Mutations of a nanobody designed against an archaeal DUF6782 domain-containing protein

Target, a DUF6782 domain-containing protein from Archaea: MNSKERLKLSWKITNHINKKFCKNRLIIDKILFFNSIRKSKGCGVVHGFYDSNSKMIGIKNDISLIEQIETLCHELTHAYQHQIEKNNKLVHNKVGNKIFSKFMKSTEDILKISLSR

Starting nanobody binder, numbered sequentially rather than by an antibody scheme: DVQLVESGGGLVQPGGSLRLSCAYSGSTILIKSIDWYRQAPGKERELVAGIRLGLLGEADSTNYADSVKGRFTISRDSAKNTVYLQMNSLKPEDTAVYYCNAEKPGFDGKESYWGQGTQVTVSS

In silico complex, binder last:
């Protein structure tokens, strides 16, 4: 898939999750794909981000499509925590794990339709 | 939510060949990788070969432990939801229980699923 097709898929997933789990109340102002320049020492590699101020999601460009989908659902979980749960601390806890799992499962359903021809 | 069934193990002479199969089922669309591990008696489980699954036209990619490079080949038939390990030029040190492992995304880590294993015995 080229970059335009990946962006279209990312919005399809985002809009579906927003409708199904957020009553369309989630605000995502922009999704962009970025290349990172990484210093090799000491830090984990960031595959994406959710910025609570701008309500933007960034997804790393040089990873697999599965990893990009994982990243999108991860950052949508943080957006949900911030905007729907009204939580300023974006944490990895049991509730976040359940939300993420629901987002991933719903994404599998979208992909089944695309794969069925 | 993912089930793995290994098959194809058995007894073989040194220099012989076996083909292992790992059939995967359940929630399989977003599996990131399928890997073969092995564990000999008294040893830790070790990675043998792995395949990272491509999605929507992306190619799969493969990796191998140094001890099996050139002798073992991992492959996938996506239509059958099956990963294969072709093992050639088998040696007594390849004797182990071989396990299939699938990894899926998790929020604070990865979700791993394991098969029950299949015995491979290389003996003269």
């Amino acid at each position: 898939m080229n970059s335009k097709e990946r962006l279209k898929l990312s919005w399809k997933i985002t809009n579906h999750i927003n409708k199904k789990f957020c009553k369309n109340r989630l605000i995502i102002d922009k999704i962009l794909f970025f290349n990172s320049i990484r210093k090799s020492k000491g830090c984990g590699v960031v595959h994406g981000f959710y910025d609570s101020n701008s309500k933007m999601i960034g997804i790393k460009n040089d990873i697999s499509l599965i990893e990009q989908i994982e990243t999108l659902c991860h950052e949508l979980t943080h957006a949900y925590q911030h905007q729907i749960e009204k939580n300023n601390k974006l944490v990895h806890n049991k509730v976040g794990n359940k939300i993420f799992s629901k987002f991933m499962k719903s994404t599998e359903d979208i992909l089944k339709i695309s794969l069925s021809r | 939510d993912v089930q793995l069934v290994e098959s194809g193990g058995g007894l073989v002479q040194p220099g012989g060949s076996l083909r292992l199969s790992c059939a995967y089922s359940g929630s399989t669309i977003l599996i990131k990788s399928i890997d073969w591990y092995r564990q000999a008696p008294g040893k830790e489980r070790e990675l043998v070969a792995g395949i990272r699954l491509g999605l929507l036209g992306e190619a799969d990619s493969t990796n191998y432990a140094d001890s099996v490079k050139g002798r073992f080949t991992i492959s996938r038939d996506s239509a059958k939801n099956t990963v294969y390990l072709q093992m050639n030029s088998l040696k007594p040190e390849d004797t182990a229980v071989y396990y299939c492992n699938a990894e899926k995304p998790g929020f604070d880590g990865k979700e791993s699923y394991w098969g029950q294993g299949t015995q491979v015995t290389v003996s003269s």

All structures and conclusions about binding below come from computational prediction, not measurement.

Round 1. L30F was made in CDR1 of the starting design, the first template, where L30 packed against target I69, M104, E108 and L111. The variant was predicted to bind less strongly and was dropped. F30 kept those contacts and added target I66, but in CDR2 the salt bridges from R52 to target E67 and from E58 to target R6 were lost. Accommodating the larger ring may have shifted the neighbouring loop.

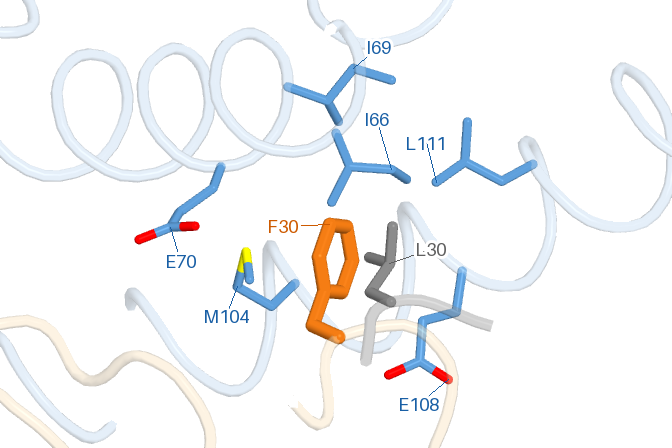
L30F beside target I66, I69, M104, E108 and L111, with the old side chain gray, the new one orange and target residues blue. Throughout, dashed lines are the polar contacts of just the one model drawn; the discussion ignores those that don't recur across predictions.

Round 2. S27R replaced a CDR1 serine that only grazed target K105 and E108. The modelled complex was tighter than with the template, and the variant took its place. R27 formed salt bridges with target E108 and D109, packed against K105 and E108, and hydrogen-bonded to the K105 backbone. A long, positive side chain probably suited these acidic helix residues, which serine was too short to engage fully.

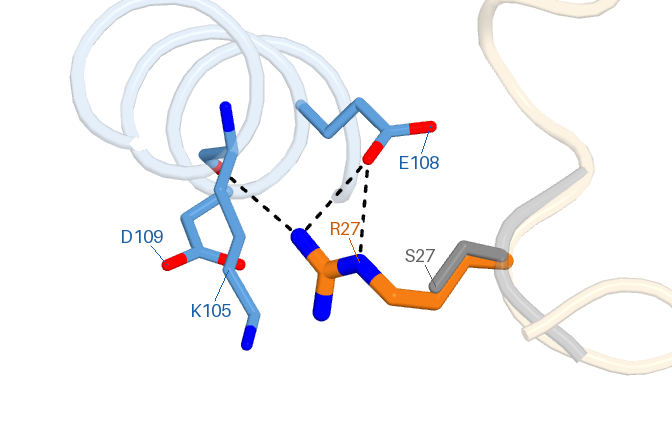
S27R with target K105, E108 and D109.

Round 3. I29L+K110P changed I29 in CDR1, which lay against target E108, L111, K112 and L115, and K110 in CDR3, which had no lasting target contact. The predicted complex seemed more tightly bound, and both mutations entered the template. L29 kept the same partners and added a backbone hydrogen bond to target E108, while binder L30 lost its own such bond and its packing on target I69 and M104. P110 made no steady contact. Leucine may have fitted the helix better, or proline may have stiffened CDR3; the effects were not separated.

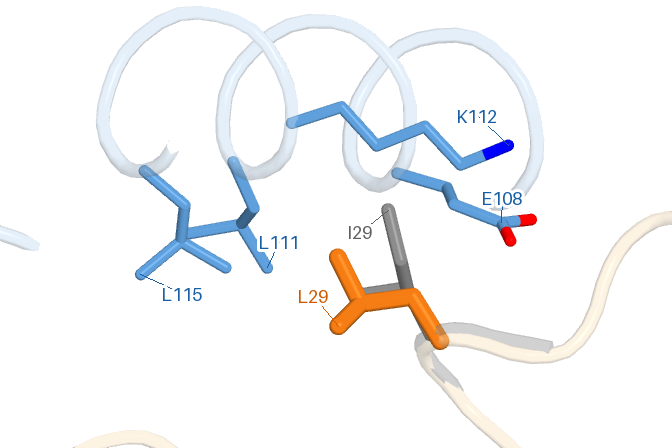
I29L with target E108, L111, K112 and L115.

Round 4. D108A removed a CDR3 carboxylate that rested against target H92. According to the model, it likely had no effect on binding, and it was not kept. A108 only brushed target H92 and N97, suggesting that the aspartate's contact with this target loop contributed little.

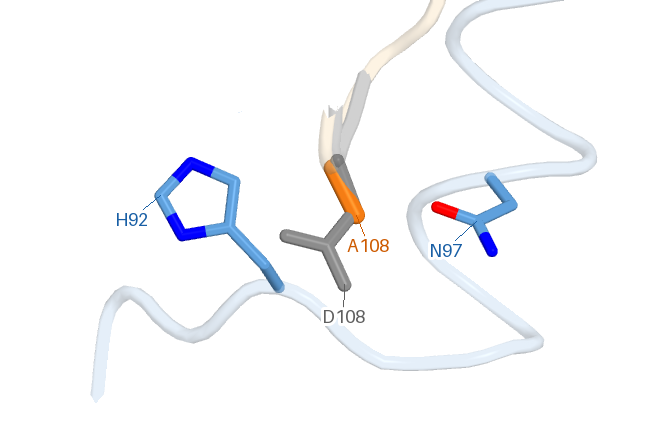
D108A with target H92 and N97.

Round 5. S112D altered a CDR3 serine with no steady target contact. The computed affinity stayed about level, and the template was retained. D112 also lay clear of the target, which probably explained the tolerance. A salt bridge from binder R52 to target E67 reappeared without evident benefit.

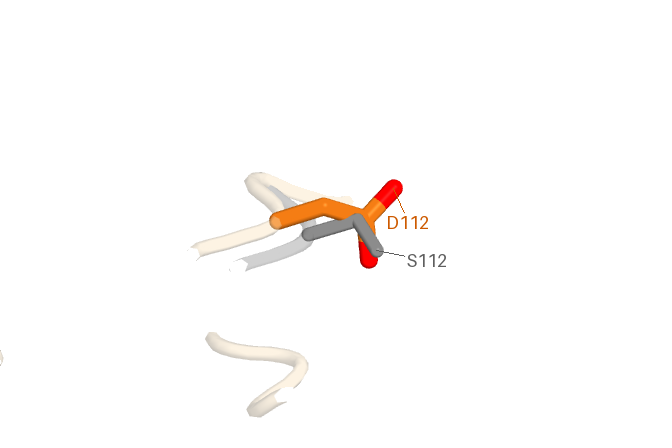
S112D, with no target residue near enough to be drawn.

Round 6. L29Q+L53Y changed L29, which packed on target E108, L111, K112 and L115, and L53 in CDR2, which grazed target I66. Predicted binding fell far below that of the template, and the pair was discarded. Q29 kept its contacts with target E108 and K112 but lost both leucines, while Y53 still only grazed I66. A polar amide on a hydrophobic patch was a plausible cause, although a cost from the tyrosine could not be excluded.

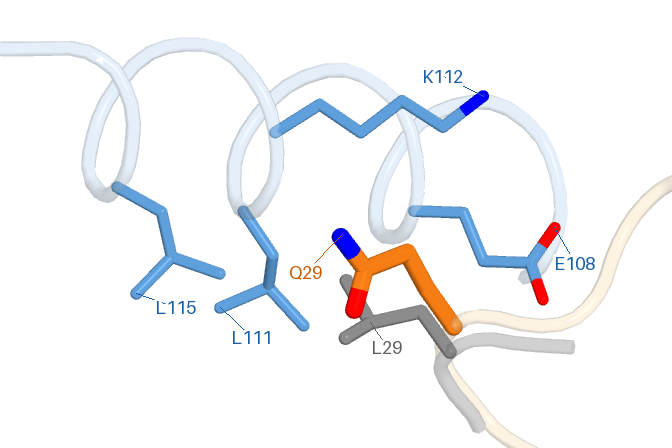
L29Q with target E108, L111, K112 and L115.

Round 7. L56W enlarged a CDR2 leucine that touched target M1, L65 and L115. The variant was predicted to bind about as strongly as the template and was not adopted. W56 kept those partners and reached target L111, while binder K32 lost its packing on target I66. The site evidently had room for an indole, but the added surface brought no net gain.

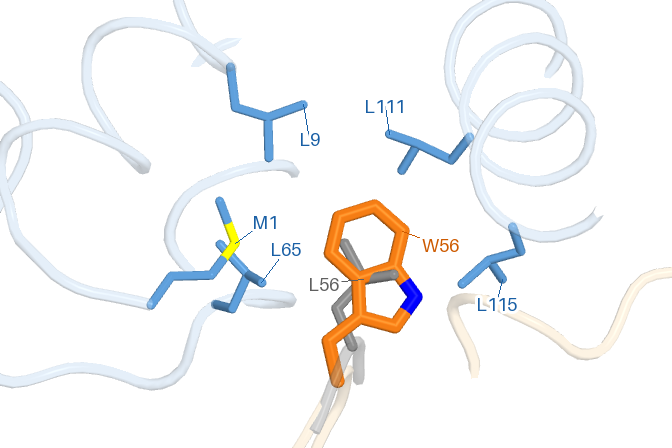
L56W with target M1, L65, L111 and L115.

Round 8. L55Y replaced the adjacent CDR2 leucine, which packed against target L65 and I66. The modelled complex was much looser than with the template, so L55 stayed. Y55 touched I66 but no longer L65, and in CDR1, R27 lost its packing on target E108 and L29 its backbone hydrogen bond to the same residue. The rigid, polar-tipped ring probably fitted this aliphatic surface poorly and disturbed how the binder sat.

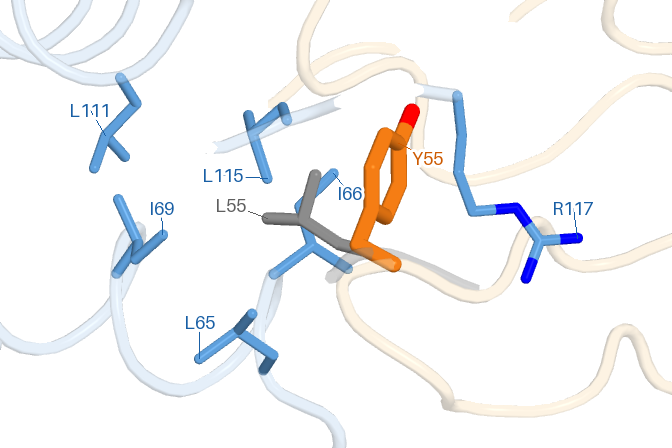
L55Y with target L65, I66, I69, L111 and L115.

Round 9. R27S+L30F changed R27, which engaged target K105, E108 and D109, and L30, which by then packed only on target E108. The predicted complex seemed far more loosely bound, and neither mutation was kept. S27 offered a hydrogen bond to target E108 in place of the salt bridges, while F30 spread over target I69, M104, T107, E108 and L111. Rounds 1 and 2 had favored leucine and arginine separately, so both changes probably contributed, despite the ring's broader contact.

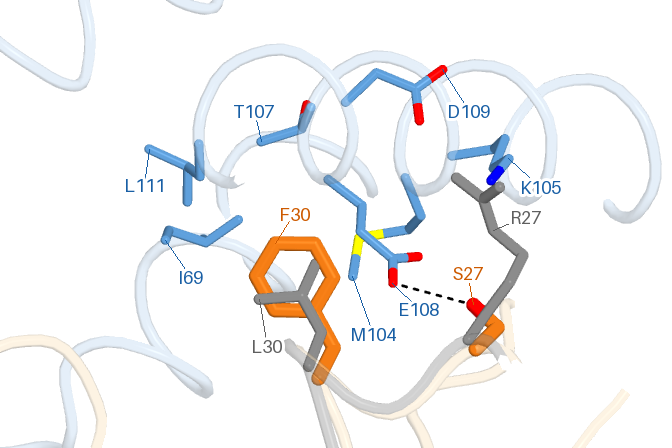
R27S+L30F with target I69, M104, K105, T107, E108, D109 and L111.

Round 10. P105L replaced a CDR3 proline seated against target E70, F100 and M104. From the model, it likely diminished binding greatly, and it was rejected. L105 left target F100 and M104 for E67 and E70, forming a backbone hydrogen bond to the latter. Binder K32 lost its salt bridge to target E70 and its packing there and on I66. Proline's compact ring probably both fitted the site and held the loop in shape.

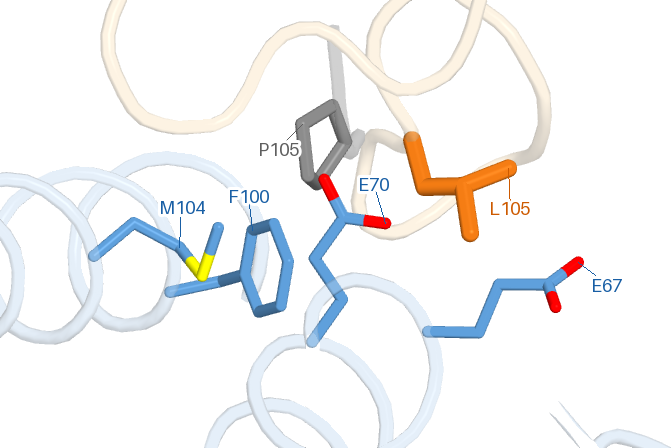
P105L with target E67, E70, F100 and M104.

Round 11. L56A shortened the CDR2 leucine that contacted target M1, L65 and L115. The predicted affinity hardly moved, and the template stood. A56 touched only target M1, while binder L30 regained contact with target L111. With both tryptophan and alanine tolerated, the packing at position 56 appeared dispensable.

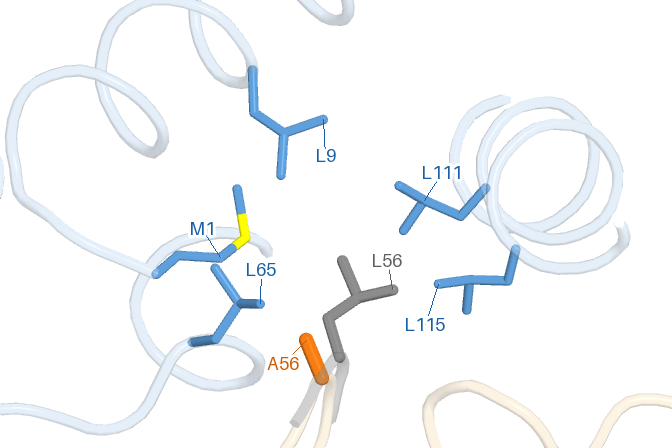
L56A with target M1, L65, L111 and L115.

Round 12. L56Q put a polar side chain in place of the same leucine, next to target M1, L65 and L115. Computed binding was flat against the template, which was again retained. Q56 packed on target L65 and L115 and hydrogen-bonded to the backbone of S116, but no longer touched M1. Indifference to size and polarity alike suggested an adaptable position at the rim of the interface.

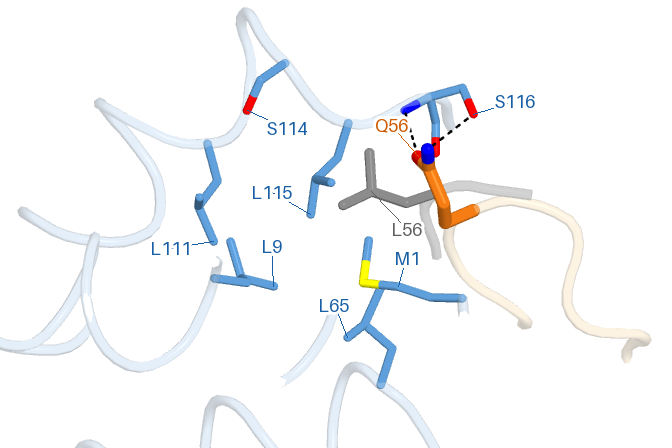
L56Q with target M1, L65, L115 and S116.

Round 13. E103K reversed the charge of a CDR3 residue that had no lasting contact with the target. The variant was predicted to bind more strongly and became the template. K103 made no steady contact either, so contacts did not explain the gain. A longer-range attraction to acidic target residues such as E70 and E108, or a change in loop shape, was possible.

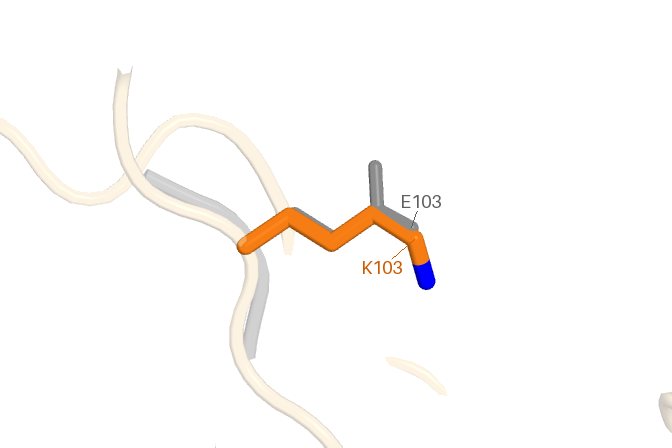
E103K, with no target residue close enough to be drawn.

Round 14. R27S, on its own, removed the arginine that bridged to target E108 and D109 and bonded to the backbone of target K105. The modelled complex was looser than with the template, and R27 was retained. S27 made only glancing contact with target K105 and E108. This mirrored round 2 and suggested that the arginine's interactions outweighed any repulsion from the nearby target K105 side chain.

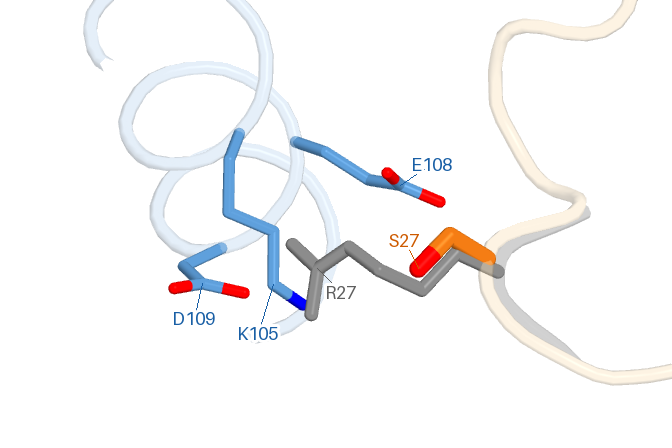
R27S with target K105, E108 and D109.

Round 15. G106P replaced a CDR3 glycine that lightly touched target E70 and F100. The predicted complex seemed much more loosely bound, and the variant was dropped. P106 packed on target F100, but binder F107 lost target H74 and T77, and binder T28 lost a backbone hydrogen bond to target E108. Glycine probably allowed a backbone turn that proline could not adopt and that seated F107 fully.

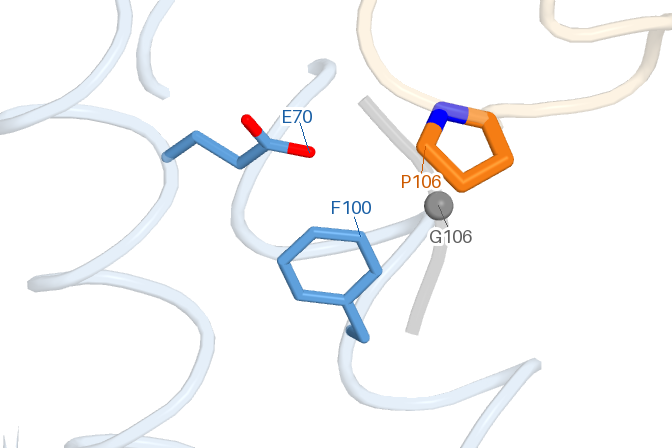
G106P with target E70 and F100.

Round 16. L29R introduced a charge where leucine lay against target E108, L111, K112 and L115. According to the model, it likely weakened binding severely, and it was not kept. R29 retained the backbone hydrogen bond to target E108 and most of the packing, but lost L115 and formed no salt bridge. A positive group beside target K112 probably suited this leucine-rich patch poorly. As with Q29, a polar residue here coincided with the loss of target L115.

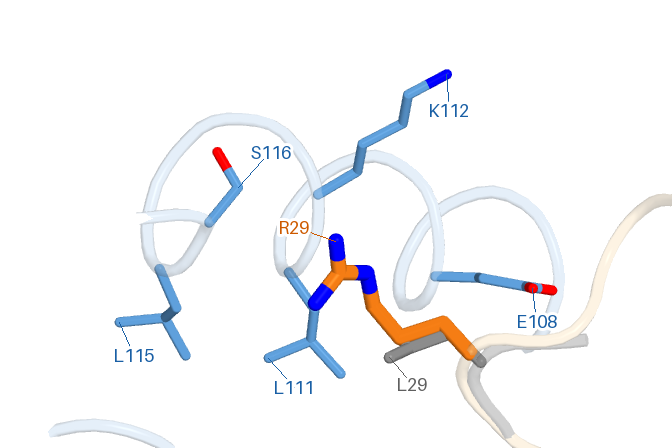
L29R with target E108, L111, K112 and L115.

Round 17. L29V+P105W changed L29, on target E108, L111, K112 and L115, and P105, on target E70, F100 and M104. The computed affinity moved sharply downward, and the template was unchanged. V29 kept all the leucine's partners, and W105 kept the proline's while adding target K105, but binder F107 lost target H78 and G96. Given round 10, the loss of proline was the likelier cause, although neither mutation was tested alone.

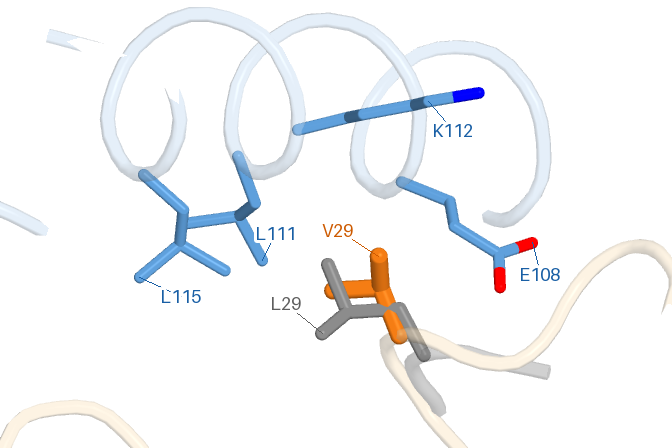
L29V with target E108, L111, K112 and L115.

Round 18. T28R+F107S changed T28 in CDR1, whose backbone hydrogen-bonded to target E108, and F107 in CDR3, which nestled among target H74, T77, H78, H92, G96, N97 and F100. Predicted binding was far below the template's, and the pair was discarded. R28 preserved the backbone bond, whereas S107 touched only target N97, and binder P105 lost target F100. Emptying the aromatic-lined pocket was the probable cause, although F107S was not tested separately.

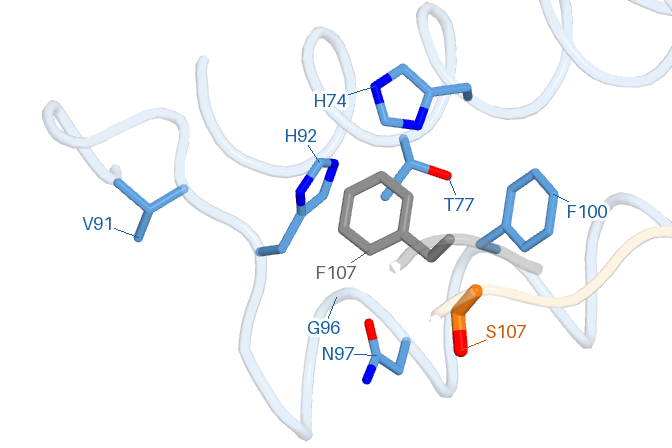
F107S with target H74, T77, H92, G96, N97 and F100.

The best design was the template from round 13, carrying S27R+I29L+E103K+K110P. It was predicted to bind far more strongly than the starting design, with a confidently modelled interface.

Final binder: DVQLVESGGGLVQPGGSLRLSCAYSGRTLLIKSIDWYRQAPGKERELVAGIRLGLLGEADSTNYADSVKGRFTISRDSAKNTVYLQMNSLKPEDTAVYYCNAKKPGFDGPESYWGQGTQVTVSS

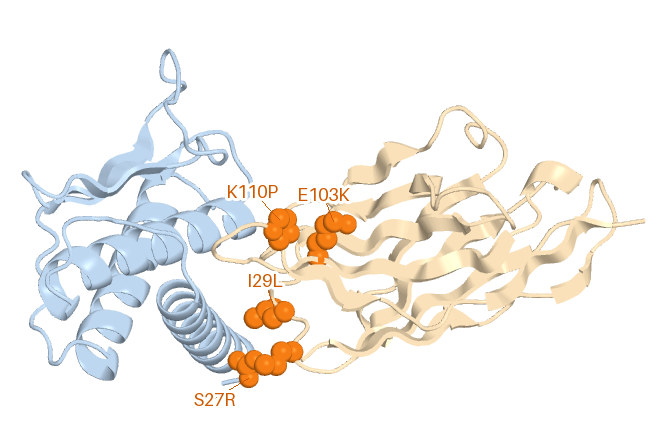
The whole final complex, with the target pale blue, the binder pale orange and side chains that differ from the start as orange spheres.

Overall, the predictions favored a binder that paired nonpolar side chains with the target's hydrophobic helix faces and positive ones with the acids beside them. In CDR1, this meant arginine at 27 for target E108 and D109, an aliphatic residue such as leucine at 29 for target L111 and L115, and leucine over phenylalanine at 30. In CDR2, leucine at 55 suited target L65 and I66. In CDR3, the favored motif was P105 and G106 followed by F107, which filled the pocket lined by target H74, H78, H92 and F100. Lysine was preferred to glutamate at 103 despite making no contact, and P110 was supported only together with L29. The final model also had salt bridges from binder K32, E58 and K104 to target E70, R6 and E108, respectively, but these positions were never varied.

Binder positions 56, 108 and 112 tolerated the substitutions tried but gained nothing. The predictions argued against serine at 27, polar or charged residues at 29, larger rings at 30 and 55, and changes to the P105–G106–F107 motif, even where a new side chain touched more of the target.